The binder covers a mostly helical surface near the C-terminus of a NUDIX domain-containing protein from Alphaproteobacteria, together with the loop leading into that helix. Nonpolar side chains lie there among histidines and charged residues. The binder is a nanobody, numbered sequentially along its chain. All structures and outcomes here are computed, and none has been tested experimentally.

Target sequence: MTGRFPVSIKAVLLDQDIAPKDSVWLALNDRAEWELPGGRLEAGEQPPDCLRREVAEELGLNVAVGAILGSWVFEPIPQHPVVIIAYACQRLGQEDARLSAEHRAIARHPVVALAHLPLPGVYRHAIAEALCR

Starting nanobody: EVQLVESGGGLVQPGRSLTLSCAASGFTVSSYFMGWYRQAPGKQRELVAAIGSGGTFYADSVKGRFTISRDNAKNSIYLQMNSLRPEDTALYYCALFGASGAPGTGSSAAYWGQGTQVTVSS

The predicted pose of the binder on its target:
């Protein structure tokens, strides 16, 4: 198969200094799954710019984009694979997060309590990568 | 076939130490993120420690007392638990992260062992 894959840029945004400590920002999508903030890479964008745009749109937060954590092919919908590229991010400033119209909820989740969430394995892996740096 | 077998649990007095072991088969431990979870009666399962290629993570409740390690030759991970407290009493599980990166999976950690009981009591 000689296909083209959409690329989605995802942020692992950890809050390590405020309670609850070691929390990750997640957004609940229309499939009732939690996902990392981010979205489709658009023409003319570099991945860090995509991520700053998507996080601002989805959470209302400004971020510094840090190290790449990894990349994976992920198939959230059968026969529709996406290349996921995940980056470690740090929040800039103290602004409150704001829910976008594209998600049903946003929340910080303690990384120690993720086991019960409907959270795809690709995102769990990216979070683990950030935690073990 | 992925299998995780925990061992080393038991009854110990507060302040003592215990080492848990997890023997893995069906994959190479050095290629994946792995961790230890615990579940006390009536509580949710919580991550205690994780190890990957670049380092380790510890929950605040165990930092400075517990150490996770890996022995690639034995294809195993370990949890050294020092200065044990009654609050550490739980069923301890070995878990494989990242193995559930397969498309369409909504699962949490992909694979769990059966668990090993740690009881800290006078």
């Amino acid at each position: 198969m000689t296909g083209r894959f959409p690329v989605s840029i995802k942020a692992v945004l950890l809050d390590q200094d405020i309670a609850p400590k070691d929390s990750v920002w997640l957004a609940l999508n229309d499939r009732a799954e939690w996902e990392l903030p981010g979205g489709r890479l658009e023409a003319g964008e570099q991945p860090p710019d995509c991520l700053r745009r998507e996080v601002a749109e989805e959470l209302g937060l400004n971020v510094a984009v840090g190290a790449i954590l990894g990349s994976w092919v992920f198939e959230p919908i059968p026969q529709h694979p996406v290349v996921i590229i995940a980056y470690a991010c740090q929040r800039l400033g103290q602004e409150d997060a704001r829910l976008s119209a594209e998600h049903r909820a946003i929340a910080r989740h303690p990384v120690v309590a993720l086991a019960h969430l409907p959270l795809p394995g690709v995102y769990r892996h990216a979070i683990a990568e950030a935690l073990c740096r | 076939e992925v299998q995780l077998v925990e061992s080393g649990g038991g009854l110990v007095q507060p302040g003592r130490s215990l080492t848990l072991s997890c023997a893995a088969s069906g994959f190479t431990v050095s290629s994946y993120f792995m961790g230890w979870y615990r579940q006390a009666p009536g509580k949710q399962r919580e991550l205690v420690a994780a190890i990957g290629s670049g380092g380790t993570f510890y929950a605040d409740s165990v930092k400075g007392r517990f150490t996770i390690s890996r022995d690639n030759a034995k294809n195993s991970i370990y949890l050294q638990m020092n200065s044990l407290r009654p609050e550490d009493t739980a069923l301890y599980y070995c878990a494989l992260f990242g193995a559930s990166g397969a498309p369409g999976t909504g699962s949490s950690a992909a694979y769990w062992g059966q668990g090993t009981q740690v009881t800290v009591s006078s």

At the start, binder F33 in CDR1 lies against target H125, A128, E129 and C132, and F97 in CDR3 also meets A128. In CDR2, F57 covers target D22, V111, V112 and L131. Framework residues Y37, Q44 and L47 rest on target A115, H116 and V112, respectively. Each candidate makes one replacement in the reference, the best design so far, and is compared with it.

G55W, in CDR2, is predicted to bind more weakly. The glycine forms a backbone-to-backbone hydrogen bond with target C132, whereas the tryptophan candidate has no reliable pose. Such a close backbone approach may leave no room for a large ring.

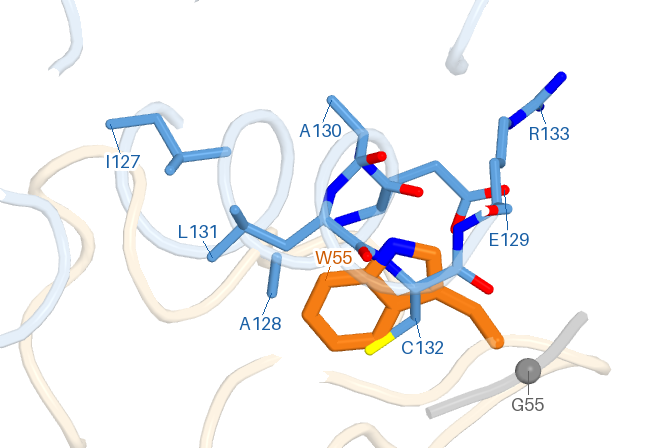
G55W on the reference pose near target L131, C132 and R133, with the old side chain gray, the new one orange and target residues blue. In every panel, a dashed line is a polar contact in that particular model; some don't hold up in repeat predictions, and the text doesn't count them.

G104L, in CDR3, also weakens predicted binding. The glycine only grazes target F74 and E75, and with leucine the nanobody cannot be placed with confidence. The loop may need glycine's small size or backbone freedom.

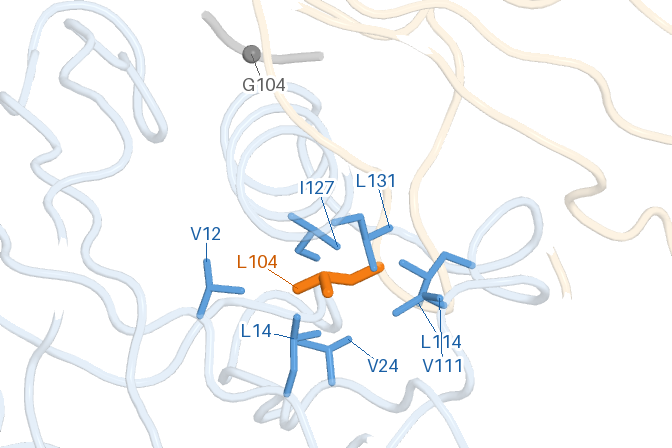
G104L on the reference pose, with target V111, L114 and I127.

With G104F, the nanobody is again predicted to bind more weakly. An aromatic ring could in principle build on the light contact with target F74, but no dependable pose emerges.

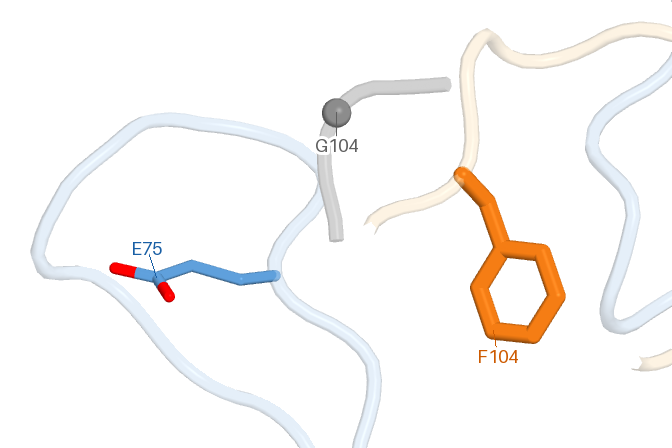
G104F on the reference pose, beside target E75.

G106L is predicted to bind more weakly too. This CDR3 glycine has no lasting target contact, yet leucine leaves the binding geometry uncertain. The cost may lie in the loop's shape.

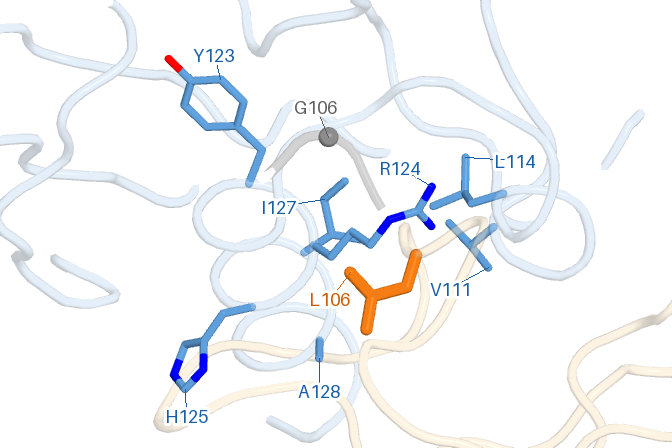
G106L on the reference pose, with target Y123, R124 and I127.

For S100Q, also in CDR3, the prediction is weaker binding. Serine has no stable partner on the target, and the longer polar glutamine yields no trustworthy pose, so contacts do not explain the loss.

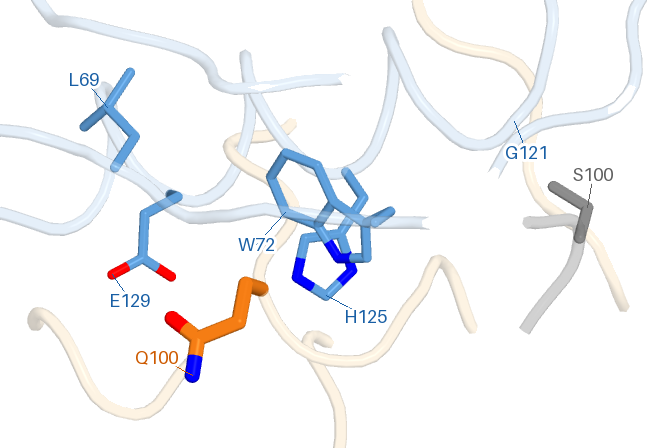
S100Q on the reference pose, near target W72, H125 and E129.

S107Y is expected to bind more weakly than the reference. The CDR3 serine just brushes target G121, and the tyrosine candidate has no well-defined placement. A rigid ring may be hard to fit near the start of the target helix.

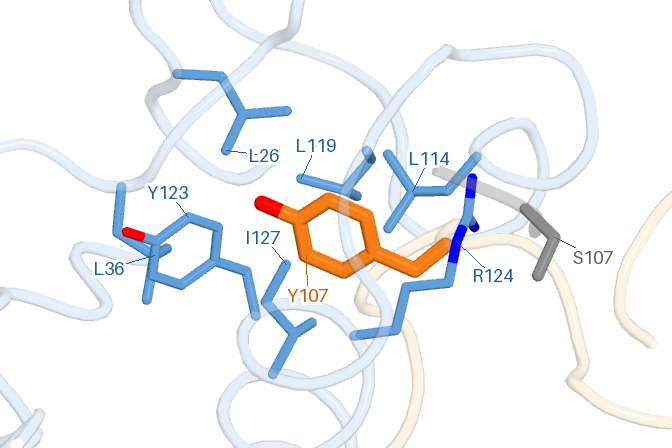
S107Y on the reference pose, with target L119, Y123 and R124.

Next door, S108Q likewise gives weaker predicted binding. Serine takes part in a backbone hydrogen bond with target R124. Glutamine might disturb that arrangement, though its pose is too uncertain to tell. The starting design remains the reference.

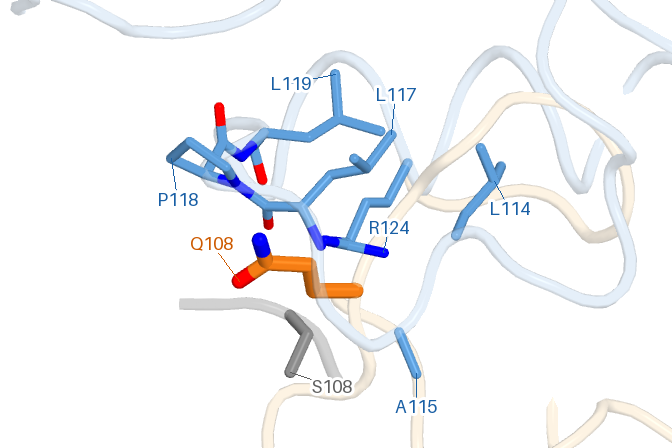
S108Q on the reference pose, near target P118, L119 and R124.

G104M is predicted to bind more weakly. The glycine's glancing contact with target F74 and E75 again gives way to an unreliable pose. Branched, aromatic and flexible side chains all fare worse here, suggesting that the trouble is bulk or the loss of glycine itself.

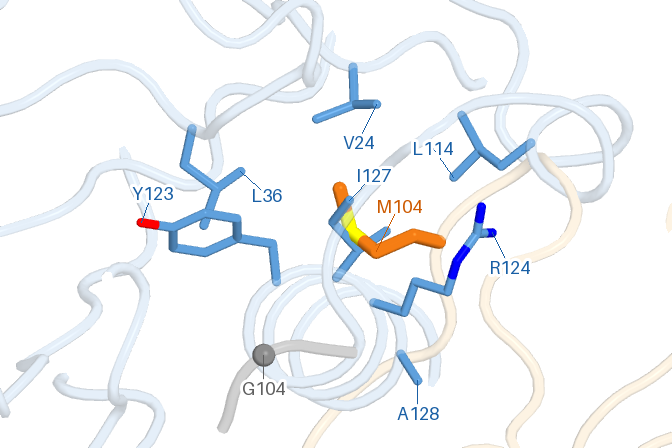
G104M on the reference pose, with target L114, Y123 and I127.

S100P is predicted to bind more tightly and becomes the reference. Where serine holds no consistent contact, proline sits against target W72 and H125. Its nonpolar ring suits aromatic faces, and its restricted backbone may also steady CDR3, two features that glutamine lacks.

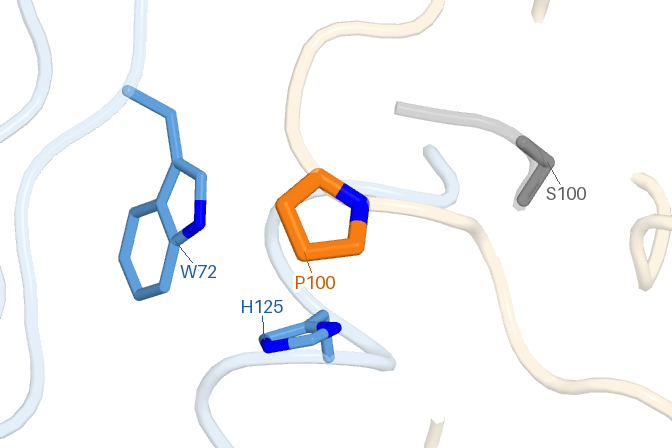
S100P with target W72 and H125, the earlier binder overlaid on the candidate's pose.

A109D, added to the proline design, is predicted to bind far more tightly and is carried forward. Neither alanine nor aspartate at this CDR3 position touches the target consistently in this comparison, so direct contacts do not explain the gain. One possibility is that the new negative charge is attracted to target R124.

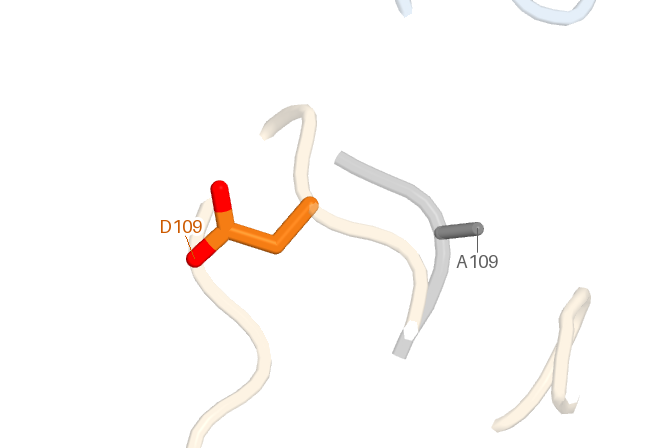
A109D, with no target residue close enough to be drawn.

P100S, which restores the serine while keeping D109, weakens predicted binding. Proline in this reference nestles against target W72, V122 and H125, and serine keeps none of those contacts. Proline therefore appears to help with or without the aspartate.

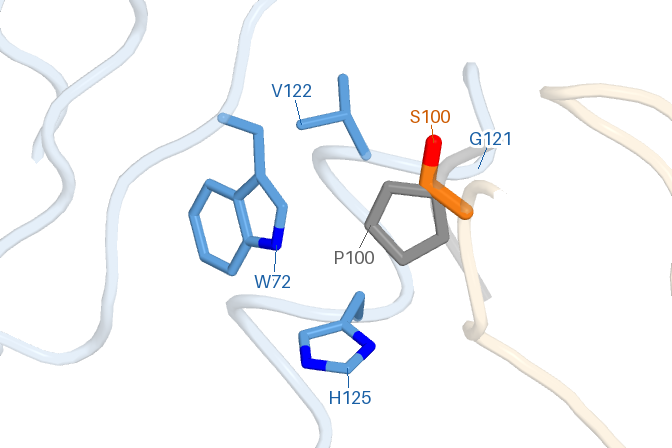
P100S, with target W72, V122 and H125.

P100K is also expected to bind more weakly. Lysine gives up the same contacts with target W72, V122 and H125 and finds no lasting substitute. Like serine and glutamine, it is polar and leaves the backbone freer, which supports a preference for proline's compact ring. P100 stays.

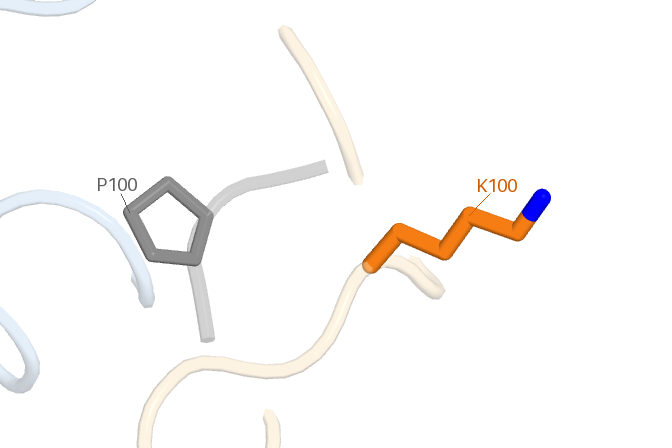
P100K, the earlier binder overlaid on the candidate's pose, with no target residue near enough to draw.

F33L, in CDR1, is predicted to bind more tightly and becomes the reference. Leucine keeps phenylalanine's contacts with target A128, E129 and C132 but lets go of H125. Binder F97 now meets that histidine, while binder P100 loses its packing against target W72 and H125. The smaller side chain may let the nanobody settle differently on the helix, though it is unclear which of these shifts brings the gain.

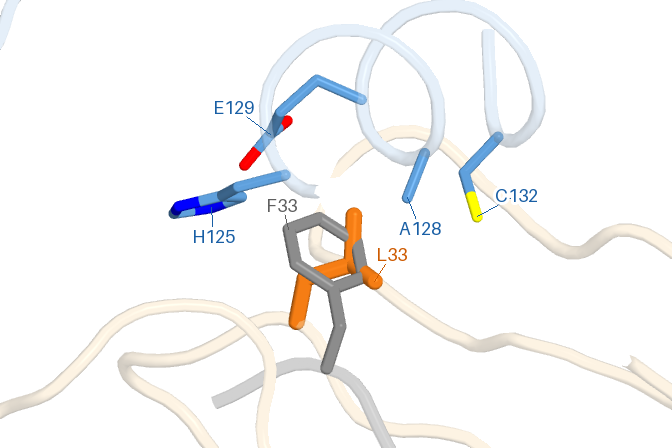
F33L, with target H125, A128, E129 and C132.

S107M leaves predicted binding about the same and is not kept. Serine in this reference skims target F74, E75 and G121, and methionine skims only G121. The longer nonpolar chain seems to find nothing to bury itself against. Tyrosine was tried in a different reference, so the two are not directly comparable.

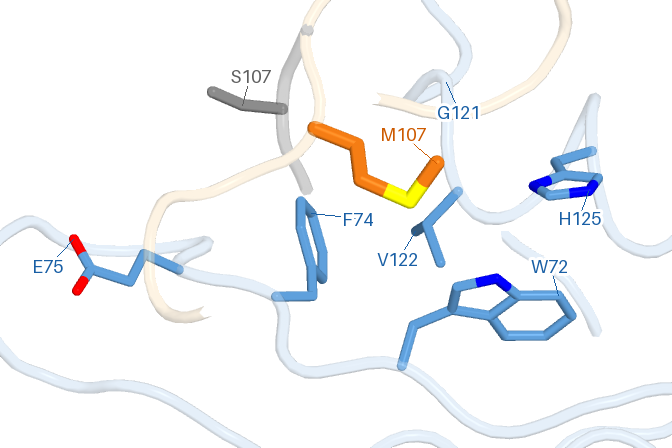
S107M, with target F74, E75 and G121.

With S108L, predicted binding is essentially unchanged, and the reference stands. Serine here makes only faint contact with target G121, as does leucine. The position appears to sit at the rim of the interface, where extra nonpolar surface earns little.

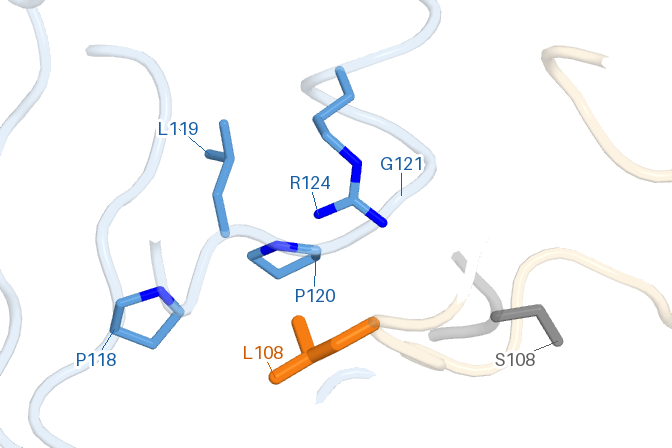
S108L near target P120, G121 and R124, the earlier binder overlaid on the candidate's pose.

The best design of the series is F33L/S100P/A109D, which is predicted to bind far more tightly than the start. Its interface is modelled with confidence and includes a salt bridge between binder D109 and target R124, consistent with a charge-based explanation for A109D.

Final nanobody: EVQLVESGGGLVQPGRSLTLSCAASGFTVSSYLMGWYRQAPGKQRELVAAIGSGGTFYADSVKGRFTISRDNAKNSIYLQMNSLRPEDTALYYCALFGAPGAPGTGSSDAYWGQGTQVTVSS

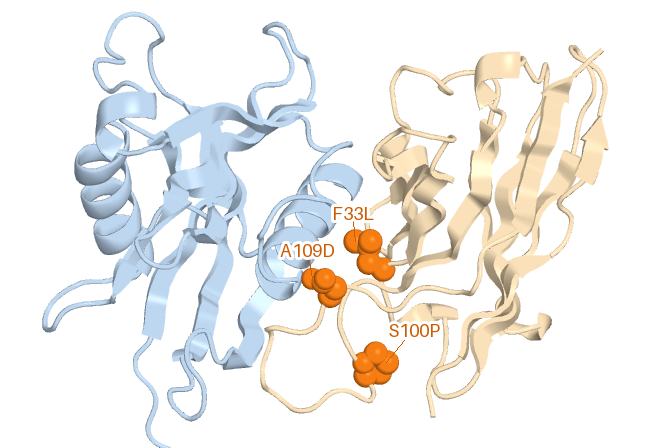
The whole complex, with the target pale blue, the binder pale orange and the F33L/S100P/A109D side chains as orange spheres.

Against this target, the predictions favor nonpolar coverage of the helix, with leucine at binder position 33 over target A128, E129 and C132, and binder F97 over H125 and A128. They favor aspartate at 109, within reach of target R124, which gives the largest single gain. At 100 they prefer proline to serine, glutamine or lysine, although its contacts shift once L33 is present.

The modelled interface also retains binder Y37, Q44, L47 and F57 along the target loop that carries V111 through H116, with backbone hydrogen bonds from binder L47 to target V112 and from binder G55 to target C132. Of these binder positions only 55 is varied, and the possible repulsion between binder D60 and target D22 is also untested. The predictions argue against bulky replacements for binder glycines 55, 104 and 106, and show no benefit from the larger side chains tried at 107 and 108.